# Fitting a helical minibinder to an EVE domain-containing protein

This site on an EVE domain-containing protein from Bacteroidota mixes nonpolar side chains with threonines and charged groups, spread over strands, helices and loops. A binder has to cover the greasy parts without stranding polar groups away from water or crowding its own backbone against the surface.

Target sequence: MCSMHSGAHNLEHLTKHASLAVGVRRSELREGDVLMLYTRNSVYTARFLGKGRFAVTGGWFDLNTGSPDEIAITGSTWGGKCIHRELVASPGMRVEFGNRVVTSVLQRVVRIPATLLN

Starting design, a 74-residue minibinder: MSAKEYALKGLKTAKEAAGISDEKFKKIVEIYNKIMKEADGVSEEEQLKVLKRYEDELLKYSKIALIILYFVLQ

Co-folded model of the target and the binder:
């Protein structure tokens, strides 16, 4: 049997460091980080490019532009008038992109640090 | 949306964002189909065991695919 318990460097390790996020703050992001944004009917993937820009696929972008699309994330909102610009994404809130597209309410956010993807 | 649908949409969106080649993506989808078939109708604990059986095969192609499937099966 080839299997040593190196699984700690595989599934358990990857899932420990990729997190089901309570909310993702702009200051936490590092270039190359990937966010998976789950709504009831769609999935968006946003890769942080640095300087406030993201490569976004999924959801509205699949139906309306060529994906991936490079865009800013303005912040999170409950759908009212206020946008929390420091919260890039949070479960229970919507995400507004720089083109004014707003998602439906996020059910789940997963952050995958760039260091896991090297 | 079902777990199977979430997983496939997640893999498709991640393919573009992570720059996964069409050839690698085809292999990932083949493995995903096996996982979803074997995980259908079993407990969450058993679904994780199914995922663990395919862990090394998935990792040949993509760490992000493994992460996506893990969070979908939770």
């Amino acid at each position: 049997m080839c299997s040593m318990h190196s699984g700690a460097h595989n599934l358990e390790h990857l899932t420990k460091h990729a997190s089901l996020a309570v909310g993702v703050r702009r200051s936490e992001l590092r270039e190359g980080d990937v966010l998976m944004l789950y709504t009831r009917n769609s999935v968006y993937t946003a890769r942080f490019l640095g300087k406030g820009r993201f490569a976004v696929t999924g959801g509205w972008f699949d139906l309306n532009t060529g994906s991936p699309d490079e865009i800013a994330i303005t912040g999170s909102t409950w759908g009212g008038k206020c946008i929390h610009r420091e919260l890039v994404a949070s479960p229970g809130m919507r995400v507004e992109f720089g083109n004014r597209v707003v998602t439906s309410v996020l059910q789940r956010v997963v952050r995958i640090p760039a260091t896991l993807l090297n | 949306m079902s777990a199977k649908e979430y997983a496939l949409k997640g893999l498709k969106t991640a393919k573009e964002a992570a720059g996964i080649s069409d050839e690698k993506f085809k292999k990932i989808v083949e493995i995903y189909n096996k996982i979803m078939k074997e995980a259908d109708g079993v407990s969450e604990e058993e679904q994780l065991k199914v995922l663990k059986r395919y862990e090394d095969e998935l990792l040949k192609y993509s760490k992000i695919a493994l992460i996506i499937l893990y969070f979908v099966l939770q």

All structures and binding effects described here are computed; none has been measured. Each mutant carries one edit and is compared with the parent, the best design up to that point. Target residues are always labelled as such, and all others belong to the binder.

## The strand face and the target's leucine patch

I64R puts a charge on helix 4, where the isoleucine rests against target I112. The mutant is predicted to bind far more weakly. No reliable bound arrangement emerges, so its contacts cannot be read, but burying arginine against a nonpolar surface is a likely cost.

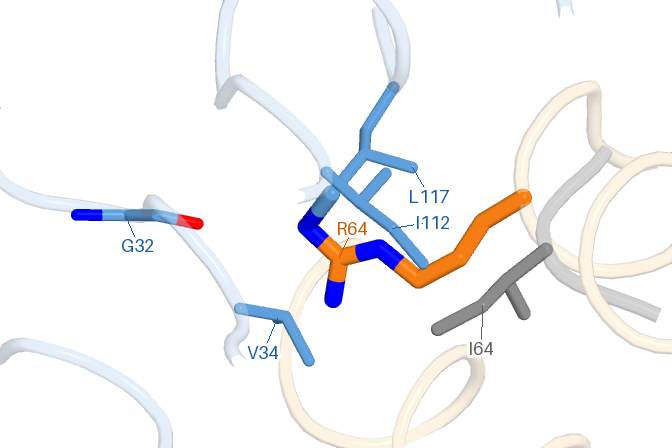
The I64R edit near target V34, I112 and L117, with the old side chain in gray, the new one in orange and target residues in blue. These views use one predicted model apiece and draw its polar contacts as dashes; a bond that most other predictions lack is treated as absent in the text.

A17F enlarges a helix 1 alanine that touches target T45 and hydrogen-bonds through its backbone to target R47. Computed binding goes down. The ring reaches target V34, T45, R47 and A55, and K63 and V72 pick up contacts, but E16 leaves target T57. A rigid ring may fit here only by shifting the binder.

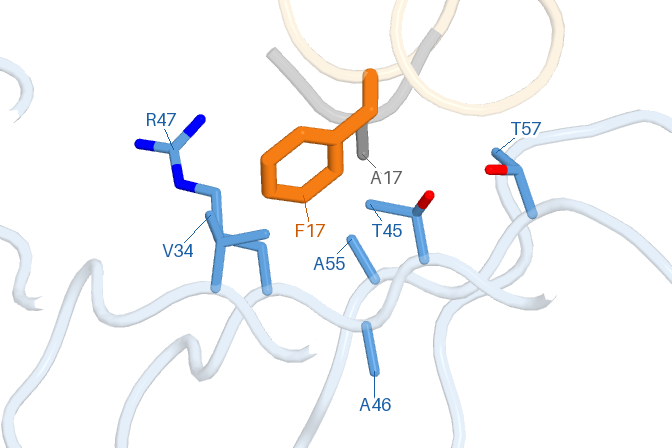
A17F with target V34, T45, R47, A55 and T57.

L66I rearranges a helix 4 side chain lying against target L11. Predicted binding is essentially unchanged. Isoleucine keeps the contact, suggesting that either shape serves, and the starting design remains the parent.

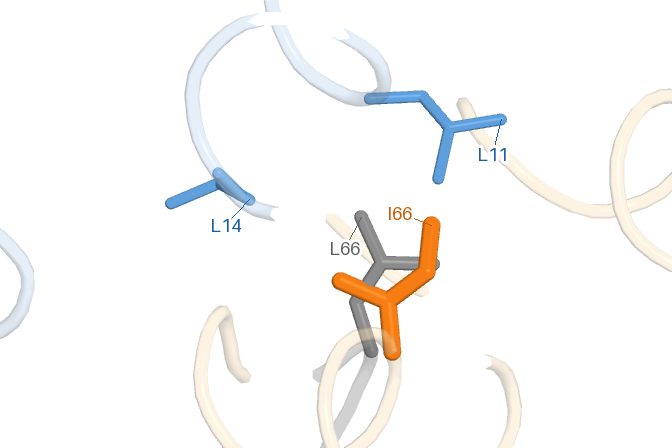
L66I with target L11 and L14.

## Helix 1 along the target's strands

E16K reverses the charge of a residue that leans on target T57. This edit is predicted to strengthen binding greatly, and the mutant becomes the parent. Lysine keeps the threonine contact and adds a salt bridge to target D62. The gain probably comes from replacing like charges with an attracting pair.

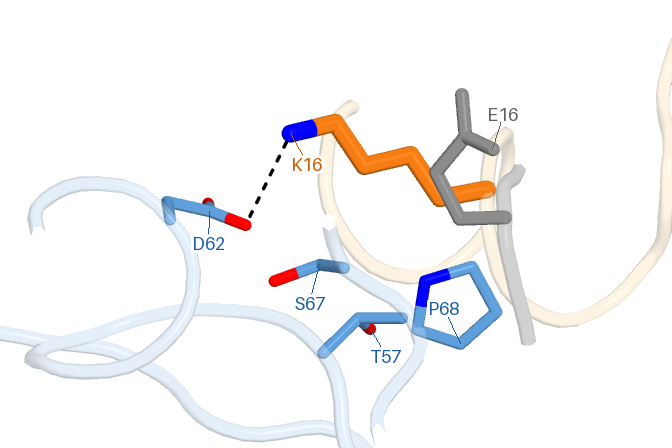
E16K with target T57, D62, S67 and P68.

G10S adds a side chain where glycine only grazes target M36 and V43. The mutant is predicted to bind more weakly. Serine touches and hydrogen-bonds to target Y38, while K9 gains a bond to the backbone of target N41. These additions apparently do not repay the cost of crowding a close approach between helix and strands.

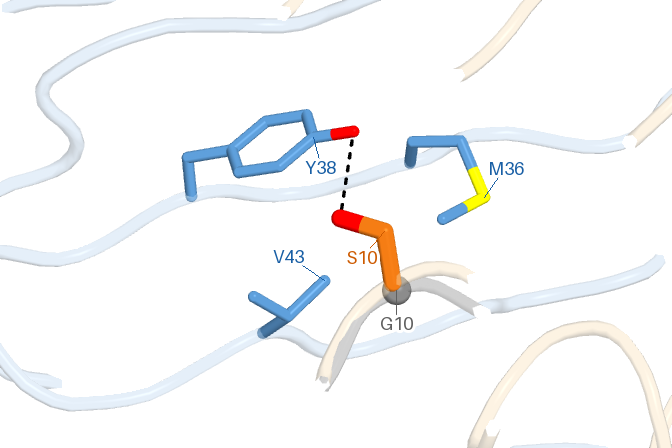
G10S with target M36, Y38 and V43.

M1V shortens the binder's first residue, which lies against target N41. Computed binding drops. Valine still touches that asparagine, K9 bonds to its backbone, and T13 gains target V43, so the contacts do not explain the loss.

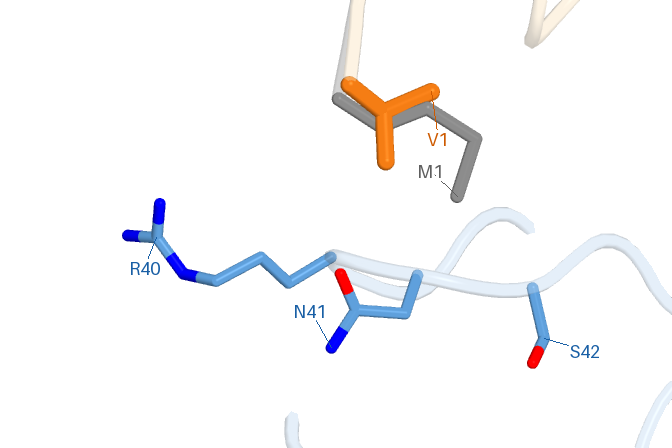
M1V with target R40, N41 and S42.

A17M lengthens the alanine that, in this parent, touches just target T45. The mutant is predicted to bind more tightly and takes over as parent. Methionine stretches across target T45, R47, A55, V56 and T57, and T13 adds a contact with target V43. Its flexible chain plausibly follows a surface that the stiffer phenylalanine fits poorly.

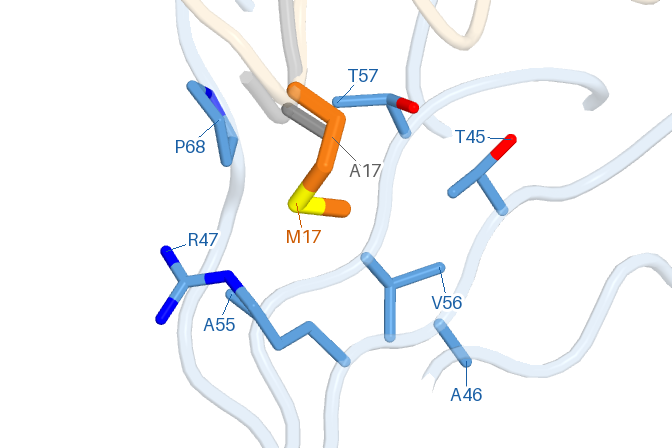
A17M with target T45, R47, A55, V56 and T57.

A18F places a ring at the next position, where alanine has no consistent contact with the target. Computed binding goes up, and the edit joins E16K and A17M in the parent. Phenylalanine reaches target V34 and L117. Extra nonpolar coverage is one possible reason, though a larger side chain could also affect how the binder's own helices sit.

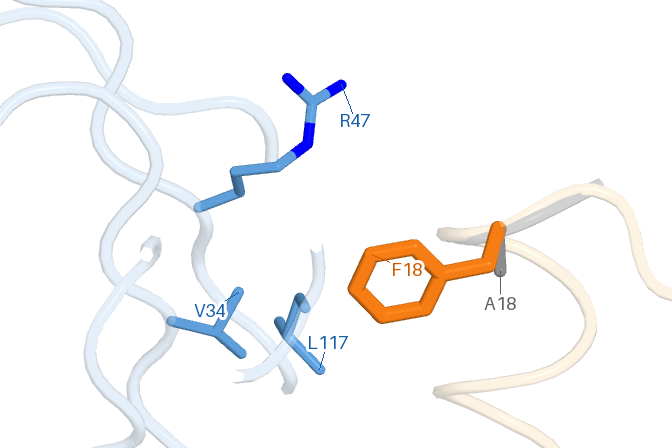
A18F with target V34, R47 and L117.

## Around target L116, L117 and the L20 loop

K63T shortens a helix 4 lysine that touches target L14 and hydrogen-bonds to the backbone of target L116. Predicted binding holds about level, so the parent keeps lysine. Threonine retains the contact with target L14 but lacks the bond, and F18 slips off target V34. Neither lost interaction appears essential.

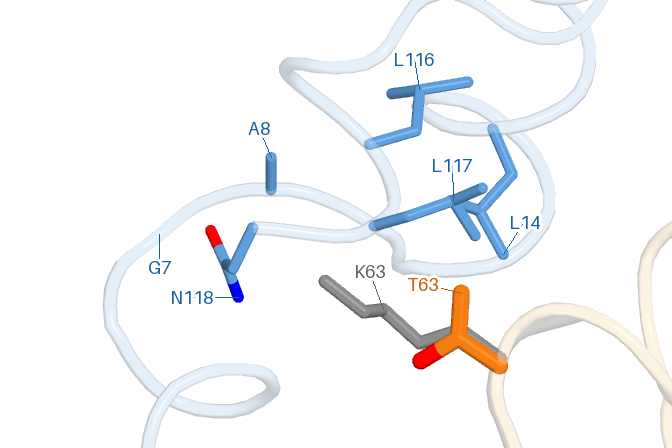
K63T with target L14, L116, L117 and N118.

F18Y adds a hydroxyl to the ring that meets target V34 and L117. The mutant is predicted to bind about as well as the parent, which stays. Tyrosine only brushes target V34, R47 and L117, so snug contact here seems unnecessary.

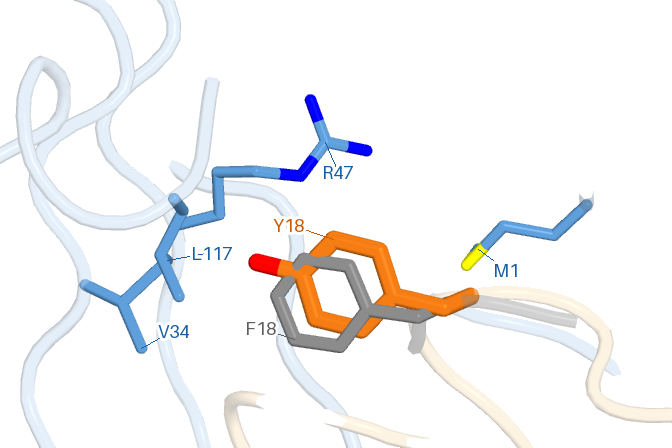
F18Y with target M1, V34, R47 and L117.

F71Y makes the same substitution on helix 4, where the ring sits among target A18, S19, L20 and V110 and the backbone hydrogen-bonds to target R108. Computed binding hardly moves, and the edit is not kept. Those contacts all survive, with new bonds to the backbone of target T15 and A18. The bonds may merely repay the hydroxyl's loss of water.

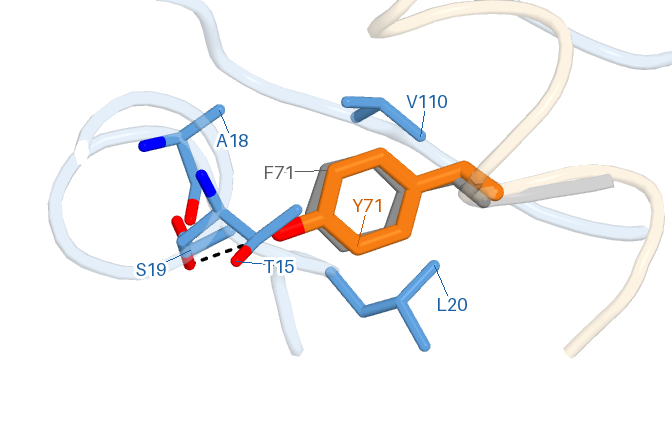
F71Y with target T15, A18, S19, L20 and V110.

## Helices 3 and 4, from target L11 to Y38

L51R replaces a helix 3 leucine that presses against target L11. The edit is predicted to weaken binding sharply. Arginine finds no lasting partner on the target, E55 loses its bond to the backbone of target L11, and I64 leaves target I112. The leucine pairing probably helps seat the binder well beyond this one spot.

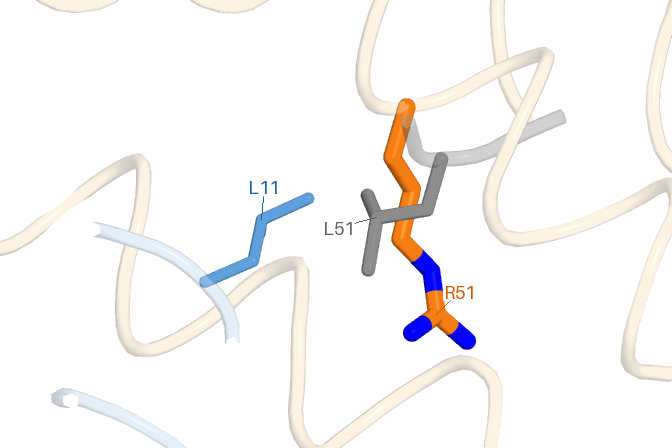
L51R with target L11.

V72Y enlarges a helix 4 residue in contact with target Y38. This mutant is predicted to bind more weakly. Tyrosine touches the same partner and gains no other; its bulk may be awkward here, but the contacts give no clear cause.

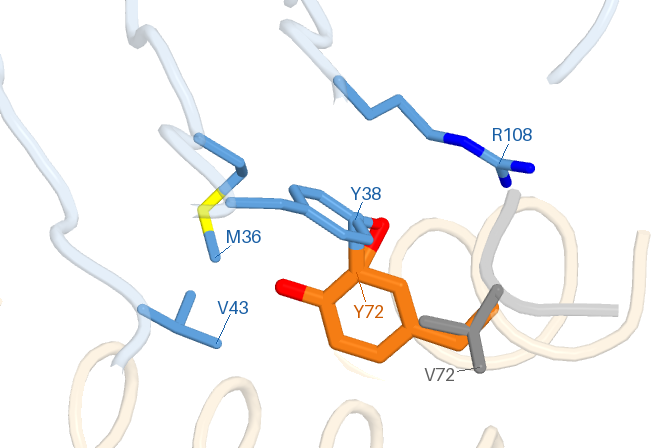
V72Y with target M36, Y38, V43 and R108.

L59I alters a helix 3 leucine that only skims target H9, N10 and L14. Computed binding stays about the same, as does the parent. Isoleucine settles against target H9, a peripheral contact that seems to be worth little.

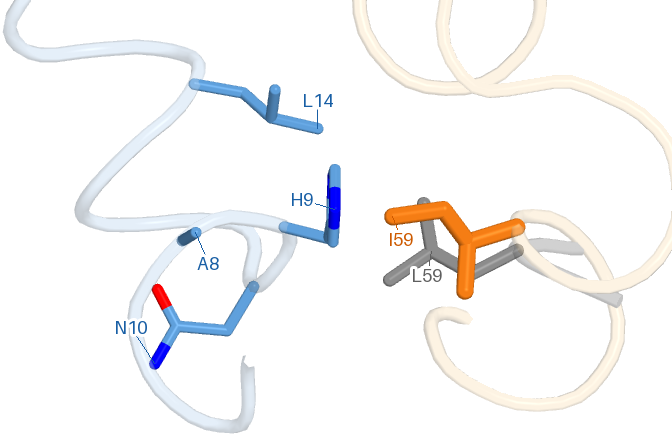
L59I with target H9, N10 and L14.

Y70I removes a helix 4 ring lying over target L11 and T15. No real change in binding is predicted, and tyrosine is retained. Isoleucine touches target L11 and L14, while I64 loses target I112 and L66 loses target L11. An aliphatic side chain can apparently cover this patch about as well as a ring.

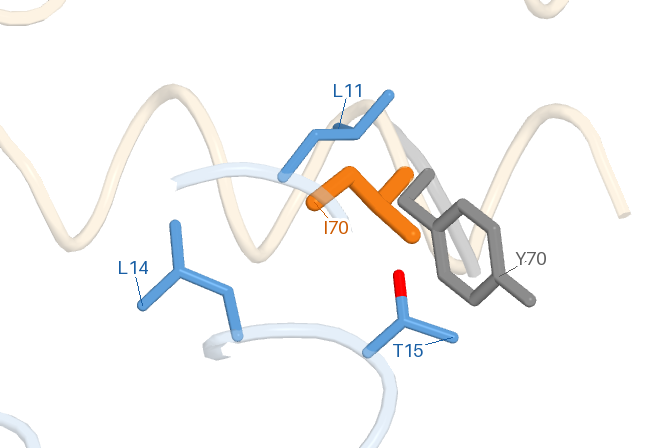
Y70I with target L11, L14 and T15.

L59V trims the leucine that skims target H9, N10 and L14. Computed binding again stays level with the parent, which is kept. Valine and L66 both touch target N10, and D56 hydrogen-bonds to it. As with isoleucine, new contacts at this rim seem to add little.

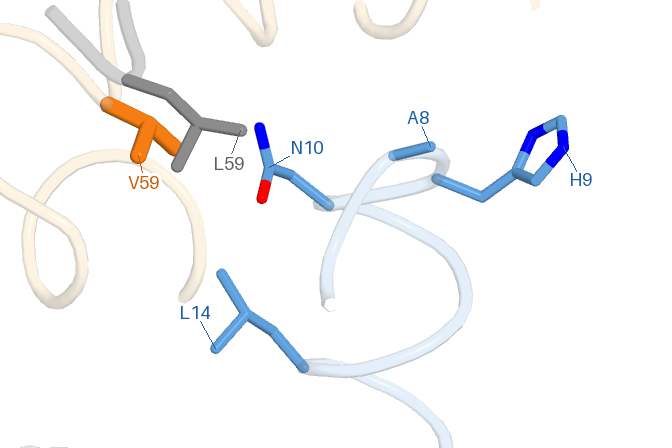
L59V with target H9, N10 and L14.

## The nonpolar patches at target V34, M36 and L11

F18V swaps the ring against target V34 and L117 for a small branched group. The mutant is predicted to bind much as the parent does and is not adopted. Valine makes no persistent target contact, and L66 loses target L14. Since valine and tyrosine both match phenylalanine, direct contact cannot by itself explain the earlier gain over alanine.

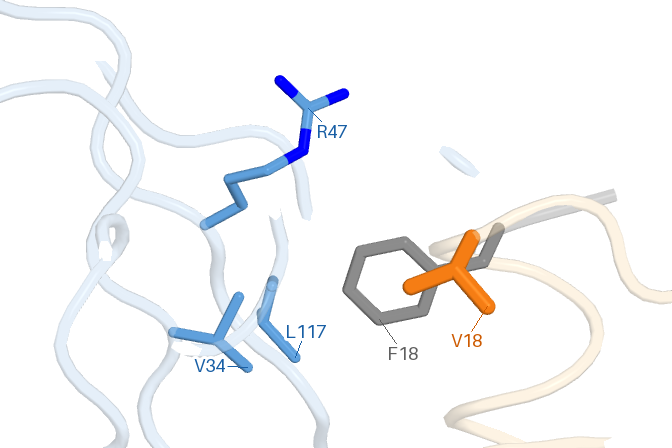
F18V with target V34, R47 and L117.

G10V brings a nonpolar side chain to the glycine that grazes target M36 and V43. Computed binding falls steeply. Valine contacts target M36, Y38 and V43, and I64 gains target M36, but K9 loses target V43, T13 no longer rests on target T57, and V72 loses target Y38. Valine likely wedges the surfaces apart, which fits the smaller penalty for the smaller serine.

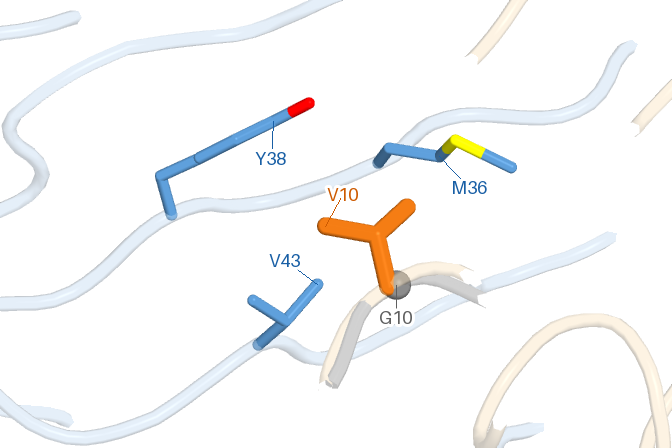
G10V with target M36, Y38 and V43.

L66I is made in the present parent, where the leucine touches both target L11 and L14. Predicted binding is once more about unchanged, so leucine stays. Isoleucine keeps only target L11, while K63 gains a hydrogen bond to target H9. The position seems tolerant of either isomer in both backgrounds.

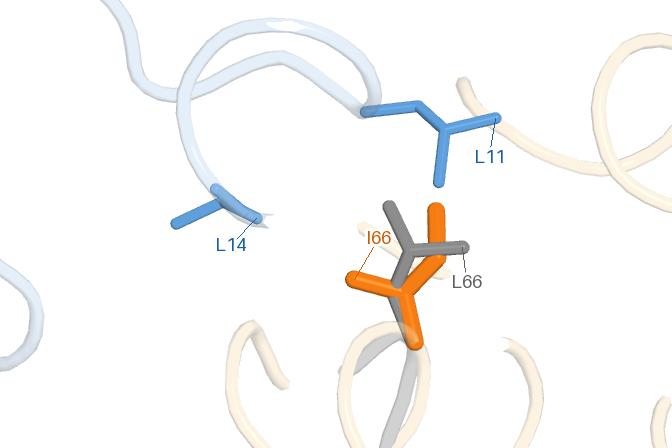
L66I with target L11 and L14.

## What the target wants from a binder

The best design carries E16K, A17M and A18F, and is predicted to bind far more tightly than the starting design, with a confidently modelled interface.

Final design: MSAKEYALKGLKTAKKMFGISDEKFKKIVEIYNKIMKEADGVSEEEQLKVLKRYEDELLKYSKIALIILYFVLQ

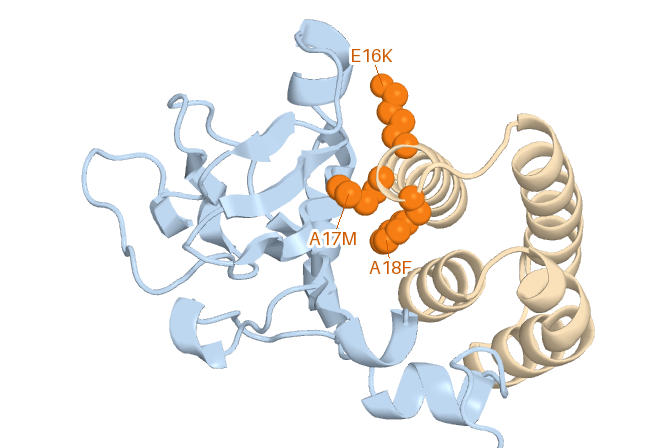
The whole final complex, with the target in pale blue, the binder in pale orange and side chains that differ from the start as orange spheres.

On helix 1, the predictions favor a positive side chain at position 16 facing target D62, and flexible methionine over alanine or phenylalanine at 17. Position 10 does best as glycine, probably because it leaves room for target M36, Y38 and V43. At 18, phenylalanine beats alanine, with tyrosine and valine serving about equally well.

On helices 3 and 4, the predictions favor nonpolar L51 against target L11 and I64 against target I112; arginine at either is heavily penalized. Positions 59, 63, 66, 70 and 71 accept the substitutions tried without benefit. Y6, K9, T13, K52, E55, I67 and I68 also form the modelled interface, with T13 hydrogen-bonding around target T45 and T57, but none was edited, so their preferences are unknown.

The predictions also argue against valine at position 1 and tyrosine at 72. Added contacts alone are a poor guide on this surface: G10S, G10V and A17F all make new ones, and all lower computed binding.